A minibinder on a cyclic nucleotide-binding domain, change by change

The surface the binder covers has two characters. One part is greasy: a patch of β-strands bearing isoleucine, valine and phenylalanine side chains, bordered by a loop that carries a leucine and a proline. The other is a helix studded with charge, lysines and arginines alternating with glutamates. The target is a cyclic nucleotide-binding domain-containing protein from Chytriomycetaceae, a family of chytrid fungi; such domains typically sense cAMP or cGMP. All structures and outcomes here are computed: a model predicted each complex and scored its interface, and nothing was measured at the bench.

Target sequence: MNESLRMEIAAHNCKELIQKVNFLRREANDGRDELFVGRIATVLIACYFVPGDVIITQGEYFILSGTVDIIVNGNHVVSFNDGAFFGEVALIANIPRTATVQASSSCSMYRLTRPDFMRILTEFEDVKQRIDVIYNERMAKVKLEEEARKLAAGTAVIS

Starting binder, 83 residues: MSKLERVFEYLLKEFEDLEKRVRFKDPDDRNLFYFFLYLFEAAAEQKRNDSDDDEDDEEIKVKELIELFDKIISLFDEYRRNR

In silico complex, binder last:
């Protein structure tokens, strides 16, 4: 009973969030929008922060309310508020050691783990393709360089 | 196409041109560059979604986006010089 109510509330909030976050918006008119919302809602984790909290960005975060500051090398770069989305997949790379994500207000958020997010995307090709395009455009050079370094290191060891 | 969108596309092109010219020293340089690019894109998207149809609000959003771009480029250049 509490689980059913929690799911209903999460689905309502997820609907609102998806409307605000174009990254997650469905493009296909295949009648599966409610299924998509339901899938995301079943794995959302509610997170709450107070001003000054440092946010560990394992997984994907959706800001329902509040403000988050992005700080690099002690310099404020930008702030995000309601409807913003950030996380490991959205960033395409790990957050740099020199970057801090910090709540500057009381924040209410949802977190989605990467395995759950990627699994859900396999069912929703339109969203997956959008994410794959962003990922492939930005990470292709990094992967090629890493493969070249590994090949060079492996060749040196073998010879 | 709105003024905000035209400025965004122009500045995104500047990022792409910089990407072609930058010789990343290591994965940390590359990671920071793409982190900044993500932040720029996310900020622009938030400004688009926070749309009032007021022309004055659009001019403020454009100014803020340009300031963010300039700040990011400055921070990236400083990071690279100090390594």
């Amino acid at each position: 009973m509490n689980e059913s109510l929690r799911m209903e509330i999460a689905a309502h909030n997820c609907k609102e969030l998806i409307q605000k976050v174009n990254f997650l918006r469905r493009e296909a008119n295949d009648g599966r929008d409610e299924l998509f919302v339901g899938r995301i809602a079943t794995v959302l984790i509610a997170c709450y922060f107070v001003p000054g909290d440092v946010i560990i960005t394992q997984g994907e975060y959706f800001i329902l309310s509040g403000t988050v500051d992005i700080i690099v090398n002690g310099n404020h770069v930008v702030s995000f508020n309601d409807g913003a989305f950030f996380g490991e997949v959205a960033l395409i790379a790990n957050i740099p050691r020199t970057a801090t994500v910090q709540a500057s207000s009381s924040c209410s958020m949802y977190r989605l783990t990467r395995p759950d997010f990627m699994r859900i995307l396999t069912e929703f090709e339109d969203v997956k393709q959008r994410i794959d395009v962003i990922y492939n455009e930005r990470m292709a050079k990094v992967k090629l360089e890493e493969e070249a370094r590994k090949l060079a290191a492996g060749t040196a060891v073998i010879s | 196409m709105s003024k905000l969108e035209r400025v965004f596309e122009y500045l995104l092109k500047e990022f792409e041109d910089l990407e072609k010219r930058v010789r990343f020293k290591d994965p940390d340089d590359r990671n920071l560059f793409y982190f900044f690019l993500y932040l720029f894109e996310a900020a622009a998207e938030q400004k688009r979604n926070d749309s009032d149809d007021d022309e004055d609000d659009e001019e403020i959003k454009v100014k803020e986006l340009i300031e963010l771009f300039d700040k990011i480029i400055s921070l990236f250049d400083e990071y690279r010089r100090n390594r």

On the target, the strand patch includes Ile70, Val72, Val77, Val78, Phe80 and Ala99, the loop runs from Ala90 to Pro96, and the charged helix presents Arg138, Lys141, Val142, Glu145, Glu146 and Arg149. The binder is helical. Its second helix does most of the work, with Phe35, Phe36 and Leu39 on the strands and Arg30 and Glu41 pairing with charges on the target helix. Its third helix adds Leu68, Lys71, Ile72 and Leu75 along the strand edge around Asn75 to Val78. Each round below alters one or two binder residues of the current lead, which at first is the starting design.

The first round combines two mutations, Leu37 to Asp on helix 2 and Ile72 to Leu on helix 3. Leu37 only grazes target Arg138, while Ile72 sits against Val77. The double mutant scores far below the current lead, which stays unchanged. The model no longer settles on a trustworthy placement, so there are no new contacts to interpret, and the two mutations cannot be told apart.

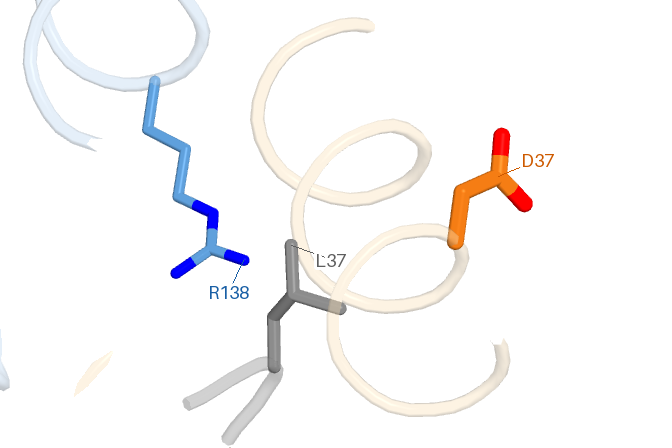
Leu37 to Asp, with the old side chain in gray, the new one in orange and target residue Arg138 in blue. These views use one predicted model apiece and draw its polar contacts as dashes; the text goes by what most predictions agree on, which may be fewer bonds.

The next round makes a single mutation, Asp77 to Leu, near the end of helix 3. Asp77 has no steady contact with the target. By the score the variant is level with the current lead, and it is not carried forward. Leu77 finds no steady partner either, which fits a position that faces away from the interface.

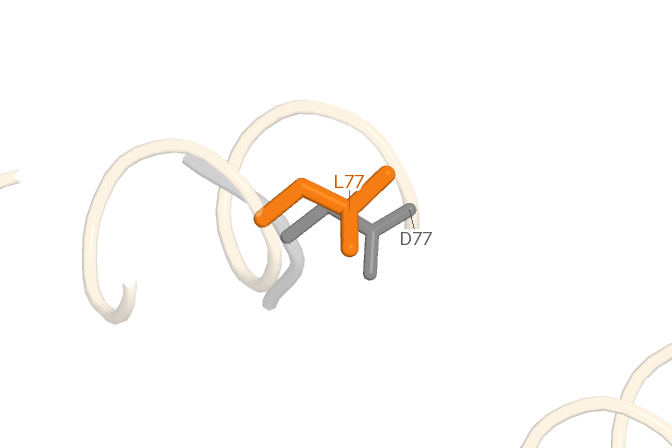
Asp77 to Leu, at a position with no target residue close enough to be drawn.

Two helix 2 mutations follow together: Asn31 to Glu and Leu37 to Arg. Asn31 hydrogen-bonds to the backbone of target Asn94, and Leu37 still just brushes Arg138. The pair comes out ahead in the prediction and becomes the current lead. Glu31 now lies against Asn94 without that hydrogen bond, and Arg37 sits near Lys141, a like charge. Nearby, Pro27 reaches Arg149, Arg30 packs against Glu145 and Asn49 meets Lys20, though Leu32 loses Pro96. These added contacts may account for the gain, but neither mutation can claim it alone.

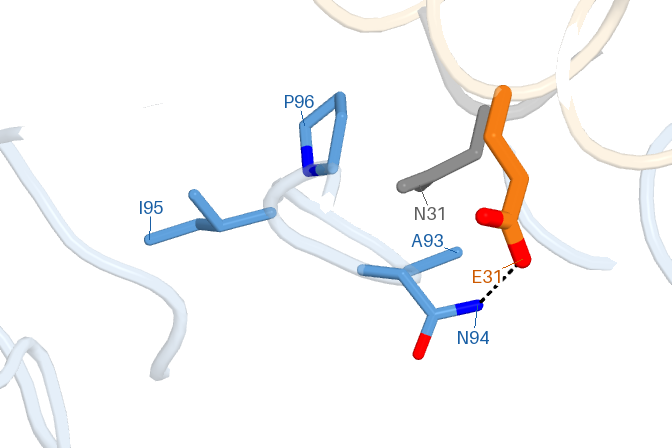
Asn31 to Glu, beside target residues Ala93, Asn94, Ile95 and Pro96.

The following round pairs Pro27 to Gly, at the start of helix 2, with Leu68 to Val on helix 3. Pro27 rests on target Arg149, and Leu68 on Val77 and Val78. Predicted affinity falls, and the lead stands. Gly27 has no steady contact and Val68 keeps only Val78, so both positions lose surface, probably because both side chains are smaller. The binder's Glu19 also gives up its salt bridge with Lys141.

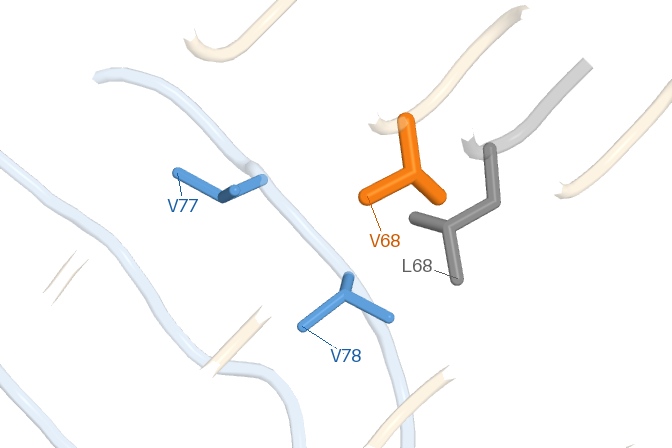
Leu68 to Val, beside target residues Val77 and Val78.

Now two aromatic residues change: Phe35 to Tyr in the middle of helix 2, and Tyr79 to Phe at the end of helix 3. Phe35 is buried against Ile70, Val72, Ile95, Pro96 and Ala99, whereas Tyr79 scarcely meets Asn73. This double mutant is superior by the score, and both mutations are carried forward. Tyr35 keeps its neighbors and adds Leu91; Phe79 packs against Val72, Asn73 and Asn75. The wider contact of Phe79 is a plausible source of the gain, but the two effects are not separated.

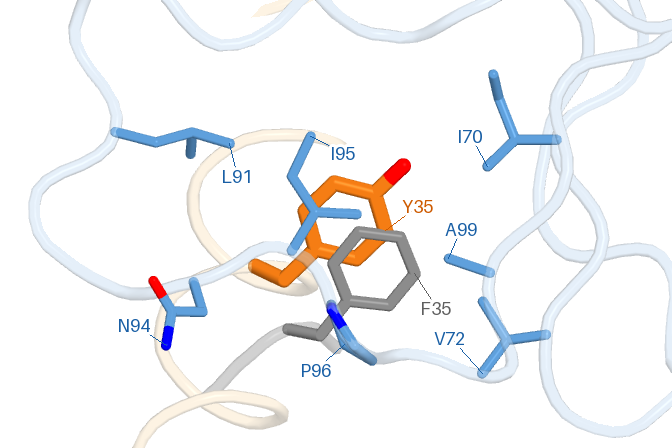
Phe35 to Tyr, among target residues Ile70, Val72, Leu91, Asn94, Ile95, Pro96 and Ala99.

Leu75 to Tyr is tried alone. From helix 3, Leu75 packs on target Asn75 and Val77. The variant scores about the same as the current lead, which is retained. Tyr75 keeps both contacts and adds a hydrogen bond to the backbone of His76, but the binder's Lys71 loses its own hydrogen bonds to His76. One plausible reading is that the gain and the loss offset each other.

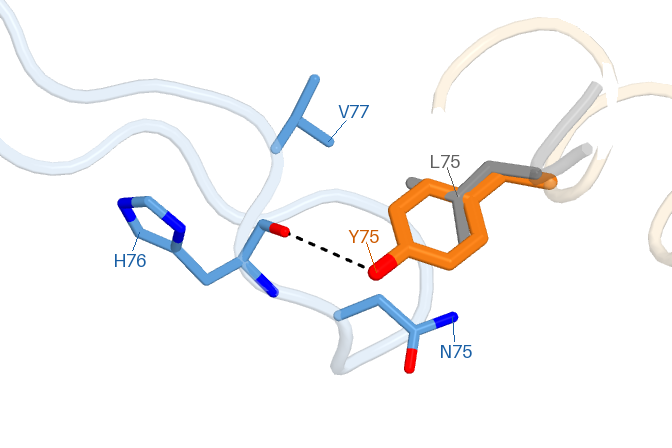
Leu75 to Tyr, beside target residues Asn75, His76 and Val77.

Next come Lys25 to Leu, in the loop before helix 2, and Tyr35 to Phe, which restores the original residue there. Lys25 hardly reaches Arg149; Tyr35 covers Ile70, Val72, Leu91, Ile95, Pro96 and Ala99. Together they make a poorer predicted binder, and the lead keeps Lys25 and Tyr35. Leu25 is as marginal as its predecessor, and Phe35 loses Val72 and Leu91. Asp26 also drops its salt bridge with Arg149. The likely cause is this loss of contacts, though it cannot be pinned on one mutation.

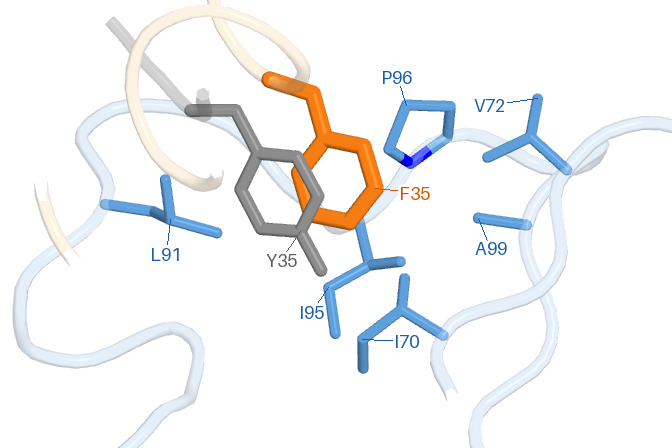
Tyr35 to Phe, among target residues Ile70, Val72, Leu91, Ile95, Pro96 and Ala99.

Another round joins Glu45 to Arg, late in helix 2, with Phe79 to Pro on helix 3. Glu45 lies along target Phe85, and Phe79 packs on Val72, Asn73 and Asn75. The variant comes out behind in the prediction and is set aside. Arg45 still touches Phe85 but now sits near Arg138, where like charges should repel, and Pro79 has no steady contact. The whole binder also shifts on the target, so the blame stays shared.

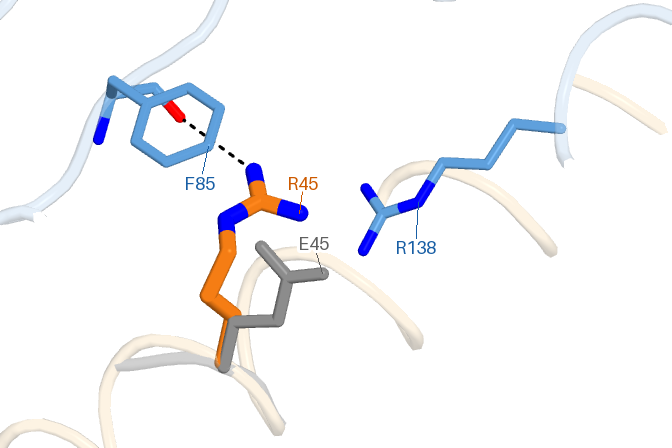
Glu45 to Arg, beside target residues Phe85 and Arg138.

Asp28 to Glu and Phe36 to Leu, both on helix 2, are tested together. Asp28 has no steady partner, while Phe36 packs on Val72 and Val77. The score barely distinguishes this variant from the current lead, which remains in place. Glu28 forms a salt bridge with Arg149, but Asp26 loses its own to the same arginine, and Leu36 retains only Val77. The exchange of one salt bridge for another may explain part of the flat result.

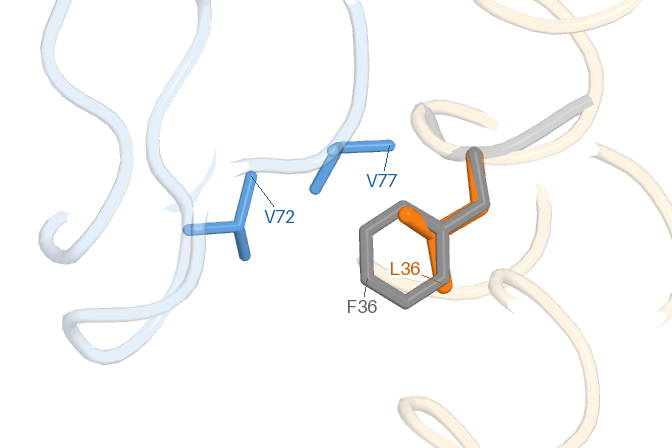
Phe36 to Leu, beside target residues Val72 and Val77.

Phe24 to His, in the loop before helix 2, comes with Leu32 to Ala on the helix itself. Phe24 packs on Glu145 and Leu32 on Pro96. Predicted affinity falls by a wide margin, so neither mutation is kept. His24 and Ala32 only skim those same residues, and contacts from Asp26 to Arg149 and from Pro27 to Glu146 disappear. Less side-chain surface at both sites is a reasonable explanation, without saying which matters more.

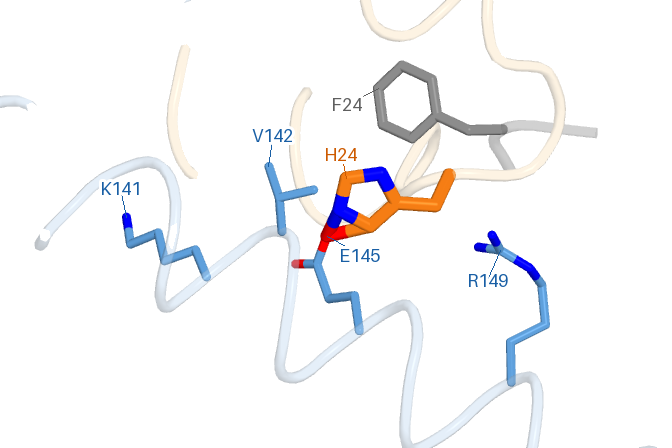
Phe24 to His, near target residues Lys141, Val142, Glu145 and Arg149.

Two more helix 2 positions change at once: Arg30 to Lys and Leu39 to Pro. Arg30 packs along Lys141, Val142 and Glu145 and forms a salt bridge with Glu145; Leu39 is buried against Ile70, Val78 and Phe80. The pair is far inferior by the score, and the lead is unchanged. No dependable placement emerges. Proline in the middle of a helix usually disrupts it, which makes Pro39 the likelier culprit, though the round does not isolate it.

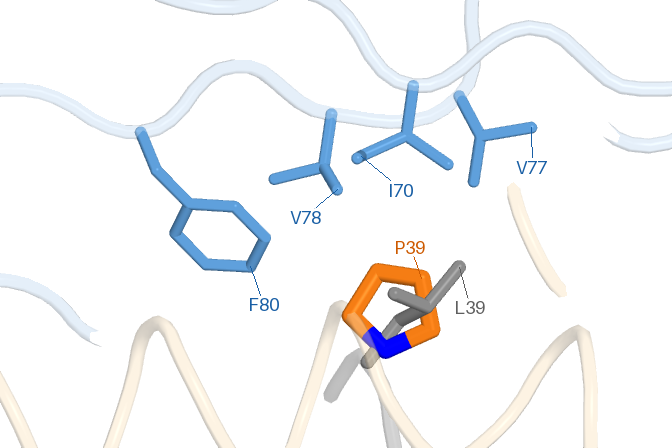
Leu39 to Pro, near target residues Ile70, Val77, Val78 and Phe80.

Phe24 and Leu32 are changed again, this time to Glu and Lys. As before, the starting contacts are with Glu145 and Pro96. The double mutant scores far below the current lead and is dropped. Glu24 has no steady contact, while Lys32 still packs on Pro96. As with His24, the aromatic contact with Glu145 is lost, and here a negative charge would also be unwelcome near that glutamate. The share due to Lys32 is unknown.

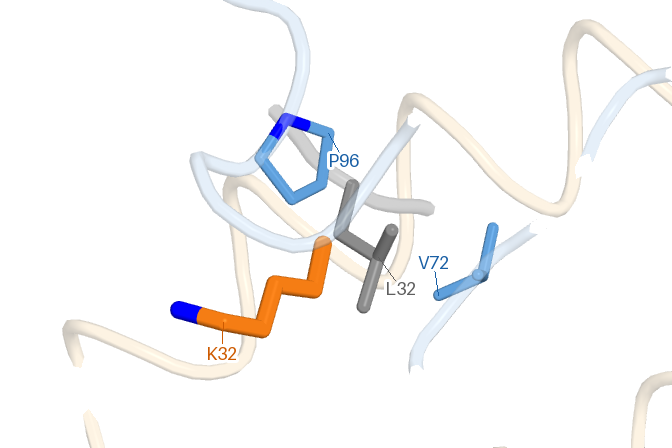
Leu32 to Lys, beside target residues Val72 and Pro96.

Glu45 to Lys is joined by Leu68 to Phe. Glu45 packs on Phe85 and Leu68 on Val78. This version is a poorer predicted binder, and the lead holds. Lys45 leaves Phe85 and merely approaches Lys20, another positive charge; Phe68 gains Val77 while keeping Val78. The added contact at 68 does not rescue the design, and the lost packing at 45 may contribute to the drop.

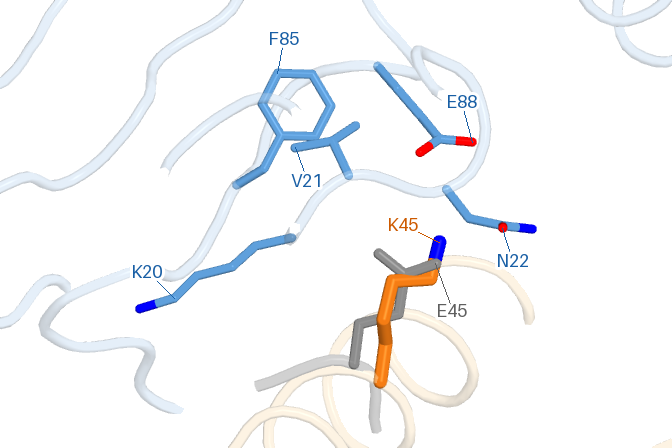
Glu45 to Lys, near target residues Lys20, Val21, Asn22, Phe85 and Glu88.

Glu31 to Gly and Leu75 to Thr are the next pair. Glu31 packs on Asn94, and Leu75 on Asn75 and Val77. The variant scores below the current lead, so Glu31 and Leu75 stay. Gly31 has only a faint contact with Pro96, and Thr75 scarcely meets Val77. Both new side chains are smaller, and the lost contact probably hurts, in proportions that cannot be assigned.

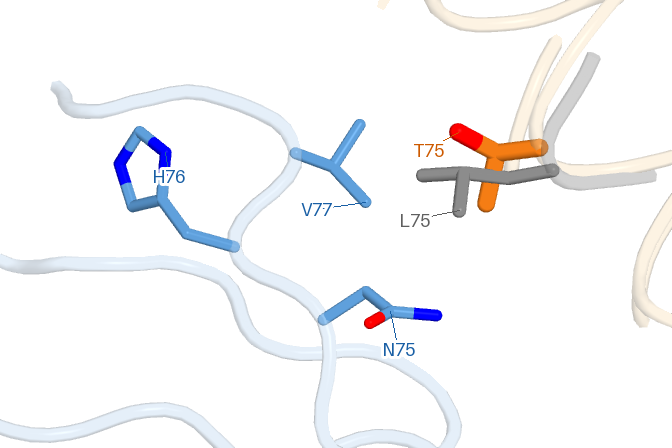
Leu75 to Thr, beside target residues Asn75, His76 and Val77.

Tyr35 to Phe returns, now with its neighbor Tyr34 to Trp. Tyr34 packs on Ala93 and Arg138, and Tyr35 on the strand and loop residues described earlier. In the prediction the pair is on a par with the current lead, which is kept. Trp34 exchanges Ala93 for Val142, while Phe35 again gives up Val72 and Leu91. Trp34 may offset a small cost at 35, or neither change may matter much.

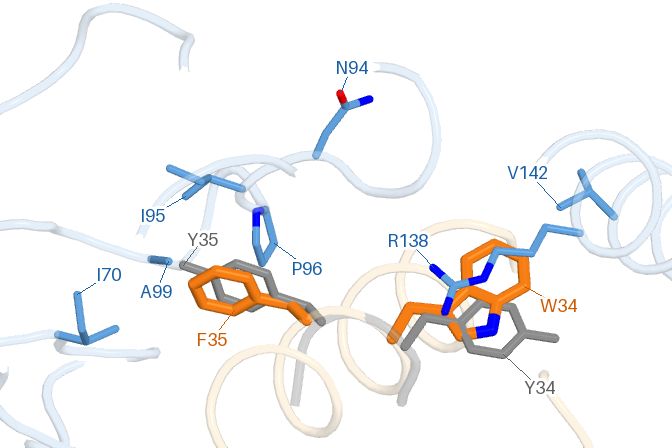
Tyr35 to Phe and Tyr34 to Trp, among target residues Ile70, Asn94, Ile95, Pro96, Ala99, Arg138 and Val142.

Lys61 to Gly is a single mutation on helix 3. Lys61 has no steady contact with the target. The variant is superior by the score and becomes the current lead. Gly61 touches nothing on the target either, so the contacts offer no explanation for the improvement.

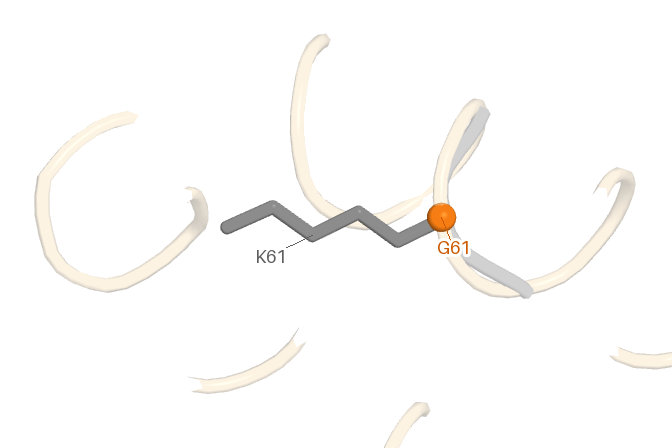
Lys61 to Gly, at a position with no target residue close enough to be drawn.

Pro27 to Val is tested alone. Pro27, at the start of helix 2, packs on Glu146 and Arg149. Predicted affinity falls sharply, and Pro27 remains. The model finds no reliable placement for the variant. Valine is also nonpolar and of similar size, so greasiness alone does not seem to be enough here; proline's rigidity may matter.

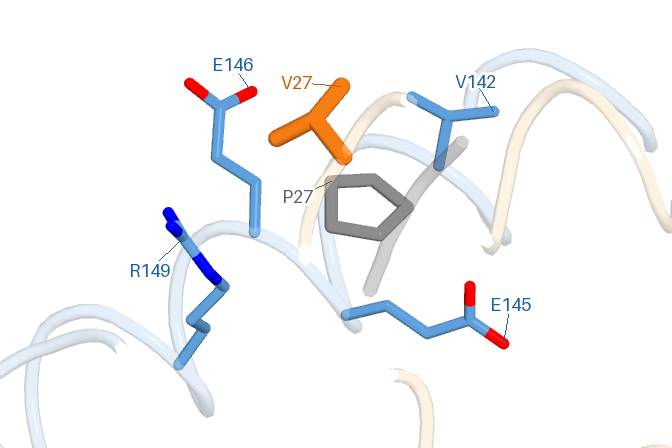
Pro27 to Val, near target residues Val142, Glu145, Glu146 and Arg149.

Phe24 to Ile is combined with Leu39 to Met. In this lead Phe24 only lightly touches Glu145, while Leu39 packs on Ile70, Val77, Val78 and Phe80. The double mutant comes out far behind in the prediction and is not adopted. Ile24 has no steady contact, Met39 loses Val77, and the contacts of Asp26 and Pro27 with the target helix vanish. The losses near the loop are a plausible cause, but position 39 changed as well.

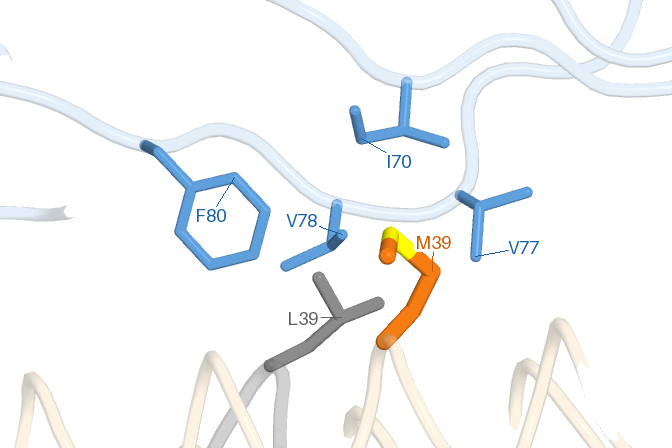
Leu39 to Met, beside target residues Ile70, Val77, Val78 and Phe80.

The best design is therefore the one carrying Asn31 to Glu, Phe35 to Tyr, Leu37 to Arg, Lys61 to Gly and Tyr79 to Phe. It scores far above the starting design, and its predicted interface is confident.

Final binder: MSKLERVFEYLLKEFEDLEKRVRFKDPDDRELFYYFRYLFEAAAEQKRNDSDDDEDDEEIGVKELIELFDKIISLFDEFRRNR

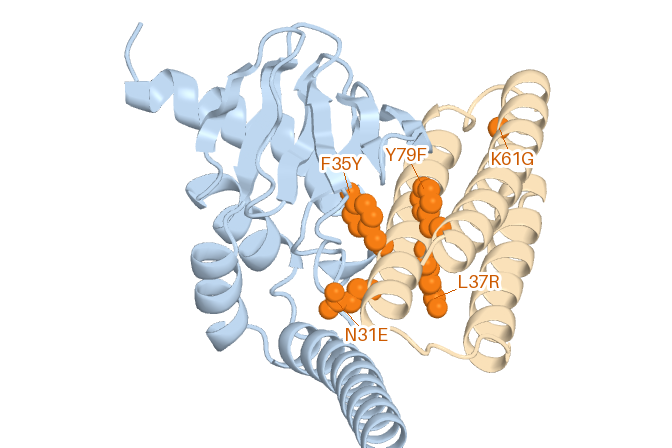
The whole final complex, with the target in pale blue, the binder in pale orange and the side chains that differ from the start as orange spheres.

What the predictions favor is a binder that matches both characters of this surface. Against the strands and the loop at Leu91 to Pro96, helix 2 carries large nonpolar or aromatic side chains at 32, 35, 36 and 39. Tyrosine or phenylalanine seems workable at 35, and leucine may substitute for phenylalanine at 36. Proline and methionine at 39 both accompany large losses, as do alanine and lysine at 32, always with a second mutation present. On helix 3, leucine at 68 and leucine or tyrosine at 75 suit the strand edge, and phenylalanine at 79 appears useful.

Toward the charged helix, Arg30 pairs with Glu145, while Glu19 and Asp26 pair with Lys141 and Arg149. Pro27 is the clearest requirement, since valine alone there costs a great deal. Phe24 is probably worth keeping, because histidine, glutamate and isoleucine all coincide with large losses. At 45, the positive residues tried come with poorer scores, so glutamate looks safer near Lys20 and Arg138. Glu31 and Arg37 arrived together in an improved design, so their separate value is open. Positions without target contact deserve attention too: 77 tolerates leucine, while glycine at 61 helps for reasons the interface does not reveal.